User: The target is a bacterial PPC domain-containing protein: MLIGRLPHKGDLLGGLTAAAVEGGVKAGLIQVIGSLERARLAFYDQRARRYREFSLDTPLEITAGLGNISLKDGTPFVHLHLSLADQEGAMTGGHAVAGCTVFAAEYAIIPLAGTTPVRVHDETTGLFLWERERYGSGPASELPADIQRALFIP

The starting design is a nanobody: QVQLQESGGGLVQAGGSLRLSCTASGRIFSIKAVGWFRQAPGKEREFVATVSTKYISTDYADSVKGRFTISRDNAKNTVYLQMNSLKPEDTAVYYCAASRLMFAWFEDEMDYWGQGTQVTVSS

In silico complex, binder last:
Amino acid sequence: MLIGRLPHKGDLLGGLTAAAVEGGVKAGLIQVIGSLERARLAFYDQRARRYREFSLDTPLEITAGLGNISLKDGTPFVHLHLSLADQEGAMTGGHAVAGCTVFAAEYAIIPLAGTTPVRVHDETTGLFLWERERYGSGPASELPADIQRALFIP
Amino acid sequence: QVQLQESGGGLVQAGGSLRLSCTASGRIFSIKAVGWFRQAPGKEREFVATVSTKYISTDYADSVKGRFTISRDNAKNTVYLQMNSLKPEDTAVYYCAASRLMFAWFEDEMDYWGQGTQVTVSS
């Protein structure tokens, strides 16, 4: 498991991607909490089959940042969703894109063994999805011991 | 109930500019997007532009990108459409529309409509 904090004023996705690359992680889980100086988020419009971006230029709390790491076009790709609170306590959220400026953020990256998910274009949804529907199905005893211990730690 | 009132339409020569206004009144707290649609004679009503009432988010039809700018003044509950470099094909009735959805592009996603204002671009 990798834990750390992101650079002040750095890009949230850029920092998480760098941490994953430096740790040699091609498949993994991400959690992140902290605060941002601003955010840029996207919403997938399922009818139009495209992302719609929106921004908030205000201090924000990351109350939940959840994501995964997989391959897209041969490189590690961070897929992250955020739940954010502003100074009035109003909540918003969405798909994180470049343009989230870190004030202070702490992350955990849990590497996963086995077949690495690869994102490919999916004609049904218009999204880039994992090529297989299932990865690592079956008894936990079929997983590497270090991954099995990581999944089990309270 | 929400009421939308358009203004600023008129006759202009090609290459000219107009600014449309849409003022909202009534129970506007649930409105998350305000936009503009237009309908030329004999054609279906089509999307022009939209702006979020809360966030920094705008969108435009491809046919107007770079020429039209949508903006808002929340203190006045007013949305503006600045139309520059107007062409004869921009001639239409322009309707203000409002949605409870933050992202709305389709006519059937709009909950409230204005009565429309005529824009005529002469060559």

How does it sit?

Advisor: Mostly against target strands. In CDR2, binder Y55, I56 and S57 lie along target E53 to D57, while binder D59 forms salt bridges with target R50 and R52. CDR3 covers target F43, D45, R47, R52 and F54. Numbering is sequential along each chain, rather than by an antibody scheme. Every structure and binding effect here is computed, not measured.

User: What does Y55R+S57R+W105R do?

Advisor: Binder Y55 and S57 touch target F54, and binder W105 rests on target D45 and R52. The variant ranks far lower, with no reliable placement. Adding positive charge near an arginine-rich surface may be responsible, though no replacement is isolated.

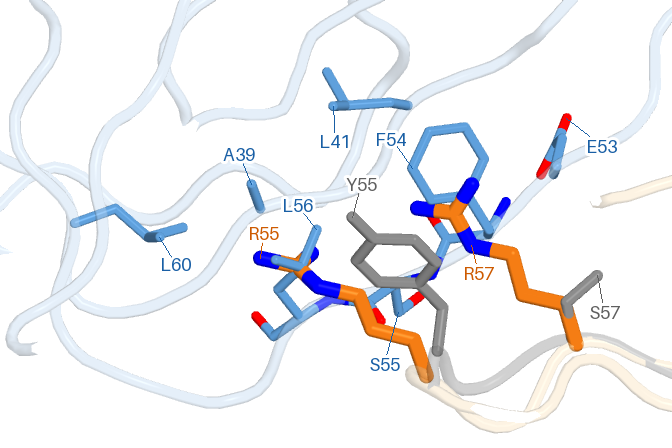
S57R and Y55R near target E53, F54 and L56, with old side chains gray, new ones orange and target residues blue. These views use one predicted model apiece and draw its polar contacts as dashes; the description keeps to bonds found in a majority of the models.

User: And D59F on the starting design?

Advisor: Binder D59 pairs with target R50 and R52. Replacing it makes this design far less likely to bind, by the model. No dependable pose emerges, perhaps because nothing here compensates for the lost salt bridges.

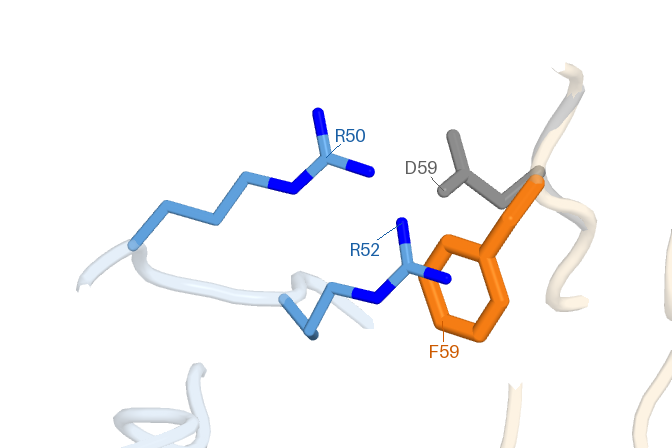
D59F beside target R50 and R52.

User: What about W105E?

Advisor: Binder W105 lies against target D45 and R52. The variant ranks higher and becomes the parent, the design that further replacements build on. Binder E105 forms salt bridges with target R50 and R52, which in this setting apparently outweigh repulsion from target D45.

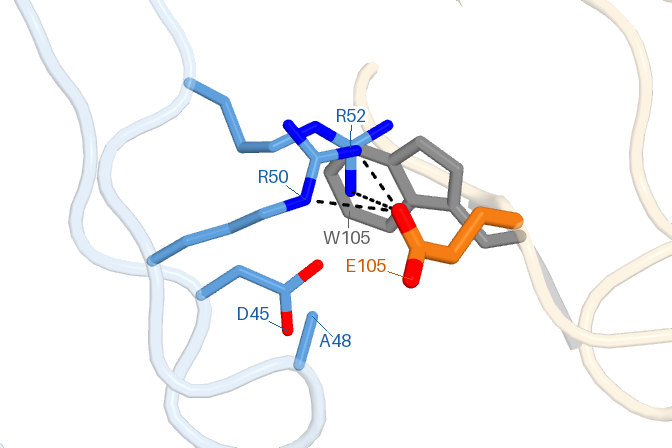
W105E among target D45, R50 and R52.

User: What happens with D59F+E105W+F106Y?

Advisor: Binder D59 and E105 both pair with target R50 and R52, and binder F106 touches target R47 and A48. This trial outperforms the parent in silico by a wide margin and is carried forward.

The pose shifts. Binder F59 lies on target R52 and F54, and binder W105 on target F43, D45 and R52. Binder Y106 hydrogen-bonds to target D45 and the A48 backbone. Binder K54 gains salt bridges with target D86 and E88, while binder Y55 switches its hydrogen bond from target T92 to D86. Only F106Y separates this design from the earlier D59F variant, so the added hydroxyl probably anchors the arrangement.

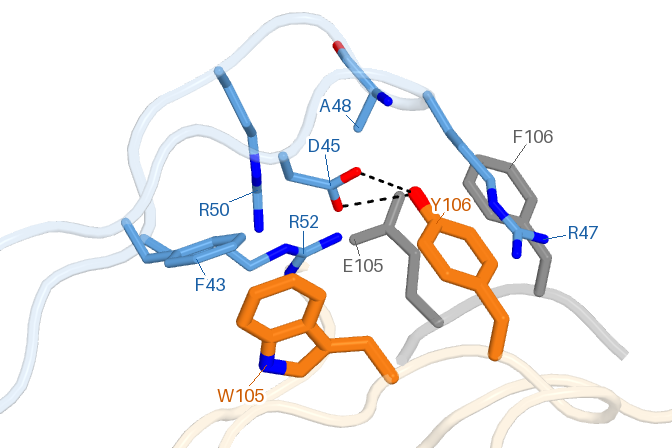
E105W and F106Y with target F43, D45, R47, A48 and R52.

User: How does F59H fare?

Advisor: Binder F59 sits against target R52 and F54. Histidine ranks far lower and leaves the pose uncertain. Its smaller, more polar ring probably covers that patch less well.

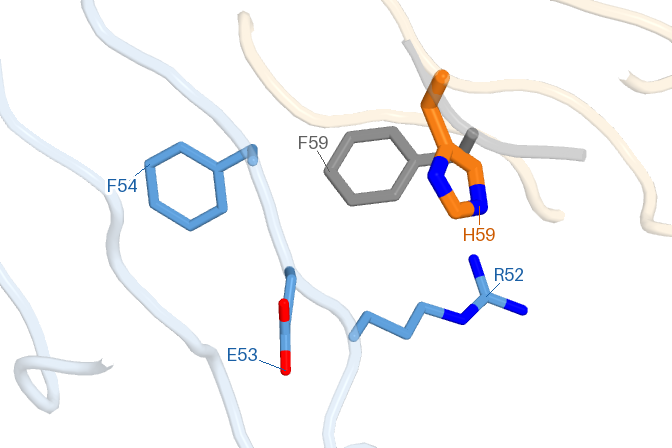
F59H near target R52, E53 and F54.

User: And Y55L+F59M+F103Y?

Advisor: Binder Y55 hydrogen-bonds to target D86, binder F59 contacts target R52 and F54, and binder F103 contacts target F43 and F54. The combination underperforms heavily in silico. All three positions still pack, and binder Y103 adds a hydrogen bond to target T92. However, the Y55 hydrogen bond and the binder's K54 salt bridges disappear, which may explain the drop.

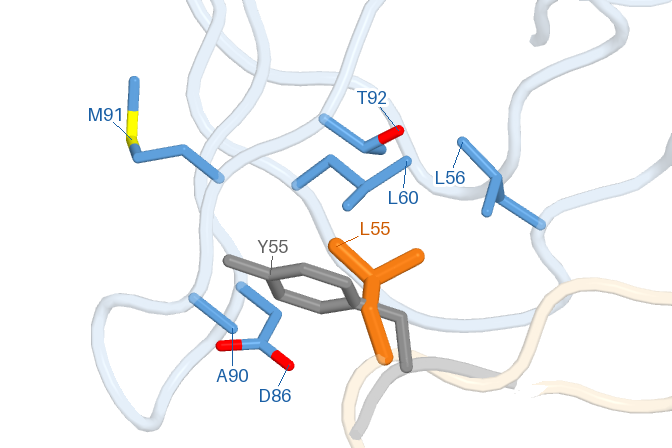
Y55L among target L56, D86, A90 and T92.

User: What does K54P+W105Y do?

Advisor: Binder K54 pairs with target D86 and E88, and binder W105 spans target F43, D45 and R52. By the model, the variant is much less likely to bind. Binder P54 makes no lasting contact, and binder Y105 reaches only target R52. Either the missing charge or the smaller ring could be costly.

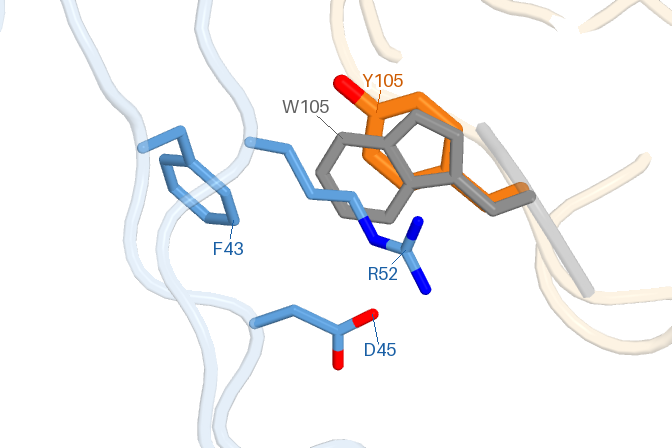
W105Y beside target F43, D45 and R52.

User: What about F103L+Y106M?

Advisor: Binder F103 rests on target F43 and F54, while binder Y106 hydrogen-bonds to target D45 and A48. The pair ranks far lower, without a trustworthy pose. Methionine cannot reproduce those hydrogen bonds, but this trial cannot separate the two replacements.

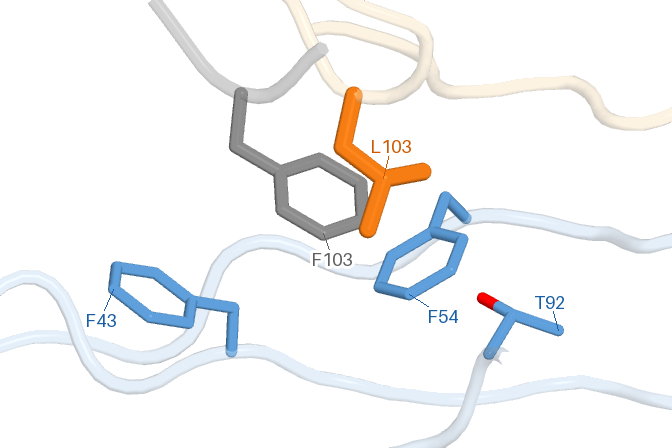
F103L near target F43, F54 and T92.

User: And Y106A?

Advisor: Besides its hydrogen bonds, binder Y106 packs against target D45 and R47. Alanine underperforms severely in silico, and the binder finds no settled position. This single replacement suggests that the interface depends on tyrosine's ring, its hydroxyl or both.

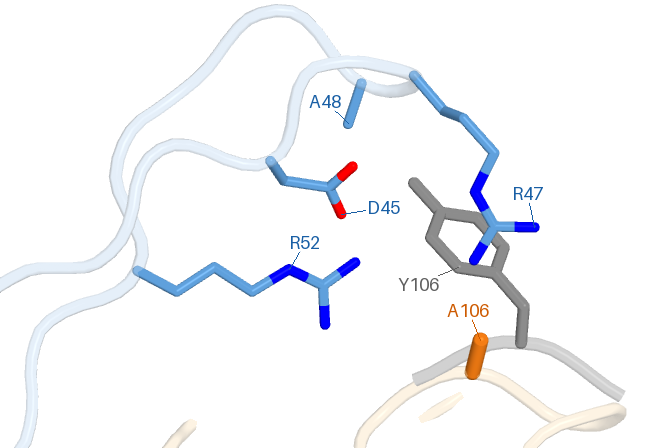
Y106A with target D45, R47, A48 and R52.

User: How does F103M+Y106F compare?

Advisor: Binder F103 touches target F43 and F54, and binder Y106 touches target D45, R47 and A48. The variant ranks far below the parent, with its placement unresolved. Phenylalanine keeps the ring at 106, so the result fits a need for the hydroxyl, although F103M may contribute.

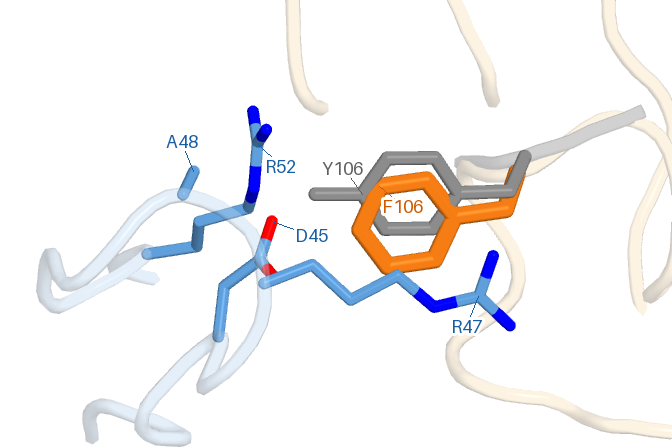
Y106F with target D45, R47, A48 and R52.

User: What happens with I56N+M102V+F103A?

Advisor: Binder I56 only grazes target S55, binder M102 has no consistent contact, and binder F103 covers target F43 and F54. This design is far less likely to bind, by the model, and has no convincing pose. Uncovering those target rings is a plausible cause, though the other replacements could alter the loops.

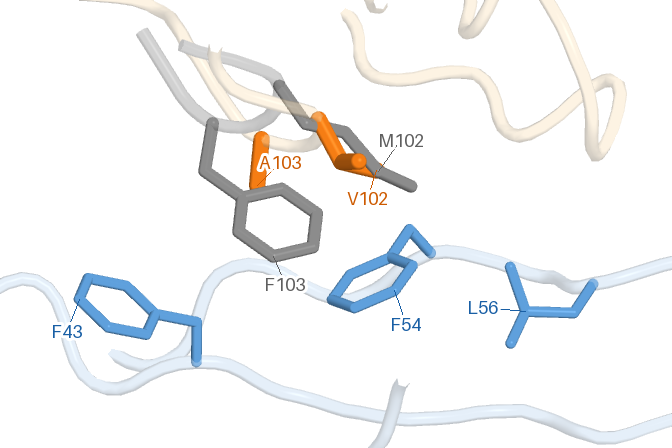
F103A and M102V near target F43, F54 and L56.

User: And Y55F+F59L+F103M?

Advisor: Binder Y55 hydrogen-bonds to target D86, while binder F59 and F103 share target F54, also touching R52 and F43 respectively. The trial ranks much lower. Binder F55 still packs but lacks the hydroxyl, binder L59 just brushes target R52 and E53, and binder M103 misses target F43. Together these losses seem to outweigh a new hydrogen bond from binder W105 to target D45.

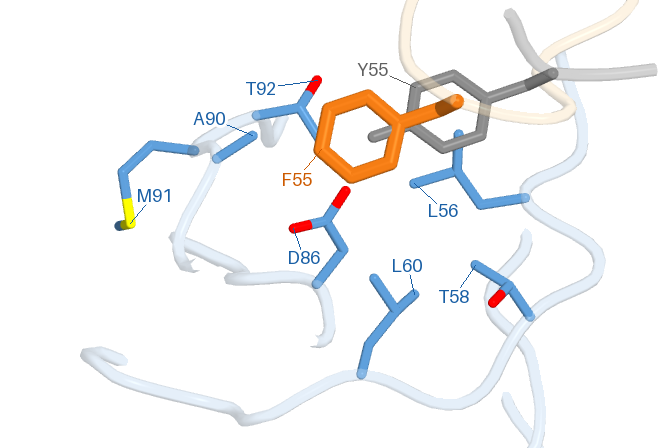
Y55F among target L56, L60, D86, A90 and T92.

User: What does I56L+F103L do?

Advisor: Binder I56 makes marginal contact with target S55, and binder F103 lies on target F43 and F54. The variant outperforms the parent in silico and takes its place. Binder L103 keeps both contacts, binder L56 has no persistent partner, and binder W105 gains a hydrogen bond to target D45. That bond may help, but neither replacement can be credited alone. Leucine evidently can serve at 103, which points toward Y106M as the problem in F103L+Y106M.

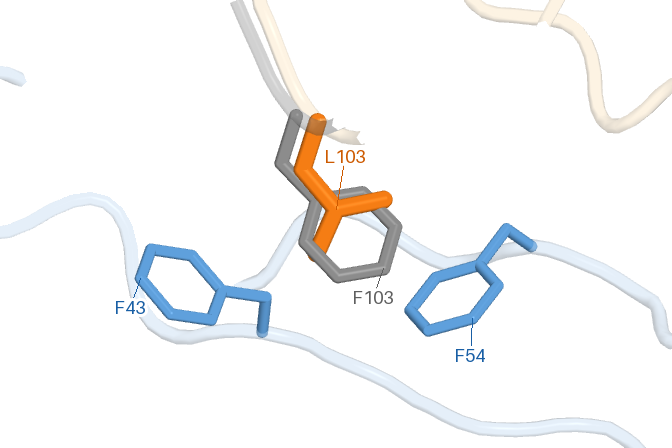
F103L beside target F43 and F54.

User: What about W105Q+Y106E+E109M?

Advisor: Binder W105 and Y106 both pack against and hydrogen-bond to target D45, while binder E109 skims target R47. The variant is much less likely to bind, by the model, and no reliable pose is found. Removing two rings and placing an acid near target D45 could both hurt.

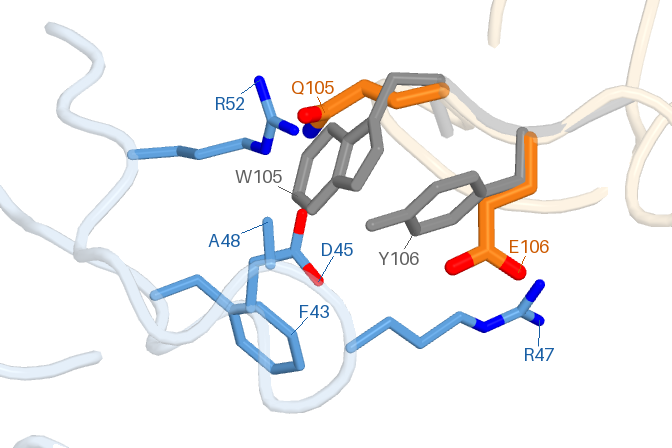
Y106E and W105Q with target F43, D45, R47 and R52.

User: And F59T+W105E?

Advisor: Binder F59 and W105 share target R52, also touching F54 and F43 respectively. The pair ranks far lower. Binder E105 again pairs with target R50 and R52, close to the like-charged D45. Binder T59 holds no contact, and binder D62 loses its salt bridge to target R50. The acid that helped the starting design apparently cannot make up for both rings here.

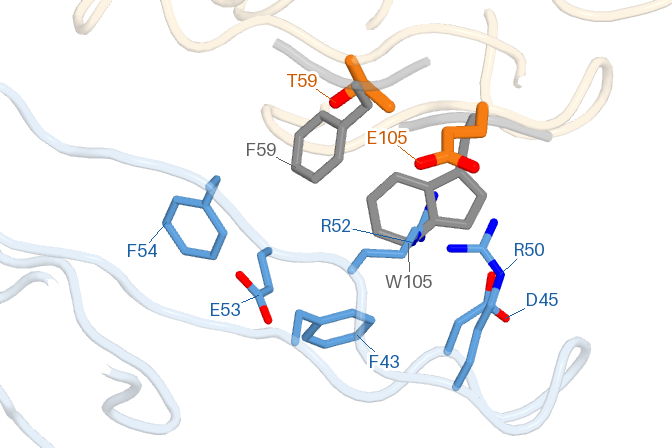
W105E and F59T with target D45, R50, R52 and F54.

User: Which design is best overall?

Advisor: The one carrying I56L+D59F+F103L+F106Y, with W105 restored. It ranks far higher than the start, and its predicted interface is confident.

Its sequence is: QVQLQESGGGLVQAGGSLRLSCTASGRIFSIKAVGWFRQAPGKEREFVATVSTKYLSTFYADSVKGRFTISRDNAKNTVYLQMNSLKPEDTAVYYCAASRLMLAWYEDEMDYWGQGTQVTVSS

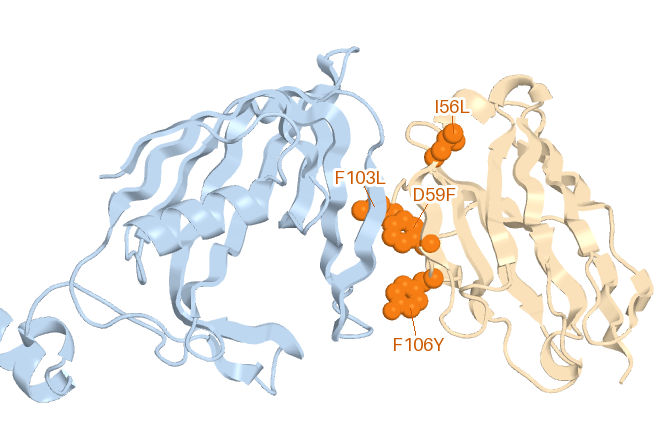
The final complex, with the target pale blue, the binder pale orange and side chains that differ from the start as orange spheres.

User: What does this target want from a binder?

Advisor: The predictions most clearly favor tyrosine at binder 106, hydrogen-bonding to target D45 and the A48 backbone. Alongside it, they favor binder F59 on target R52 and F54, binder W105 across target F43, D45 and R52, and a sizeable hydrophobic residue such as leucine at binder 103, reaching both target F43 and F54.

Polar contacts surround that core. Binder K54 pairs with target D86 and E88, and binder Y55 hydrogen-bonds to target D86. Binder D62 and D108 meet target R50 and R47, though neither is tested by replacement.

The predictions argue against giving up Y106 or, once it is present, replacing F59. On the weaker evidence of combined replacements, they also disfavor shrinking binder 103 to alanine, losing the binder's K54 charge, Y55 hydroxyl or W105 ring, and adding arginines near the target's own.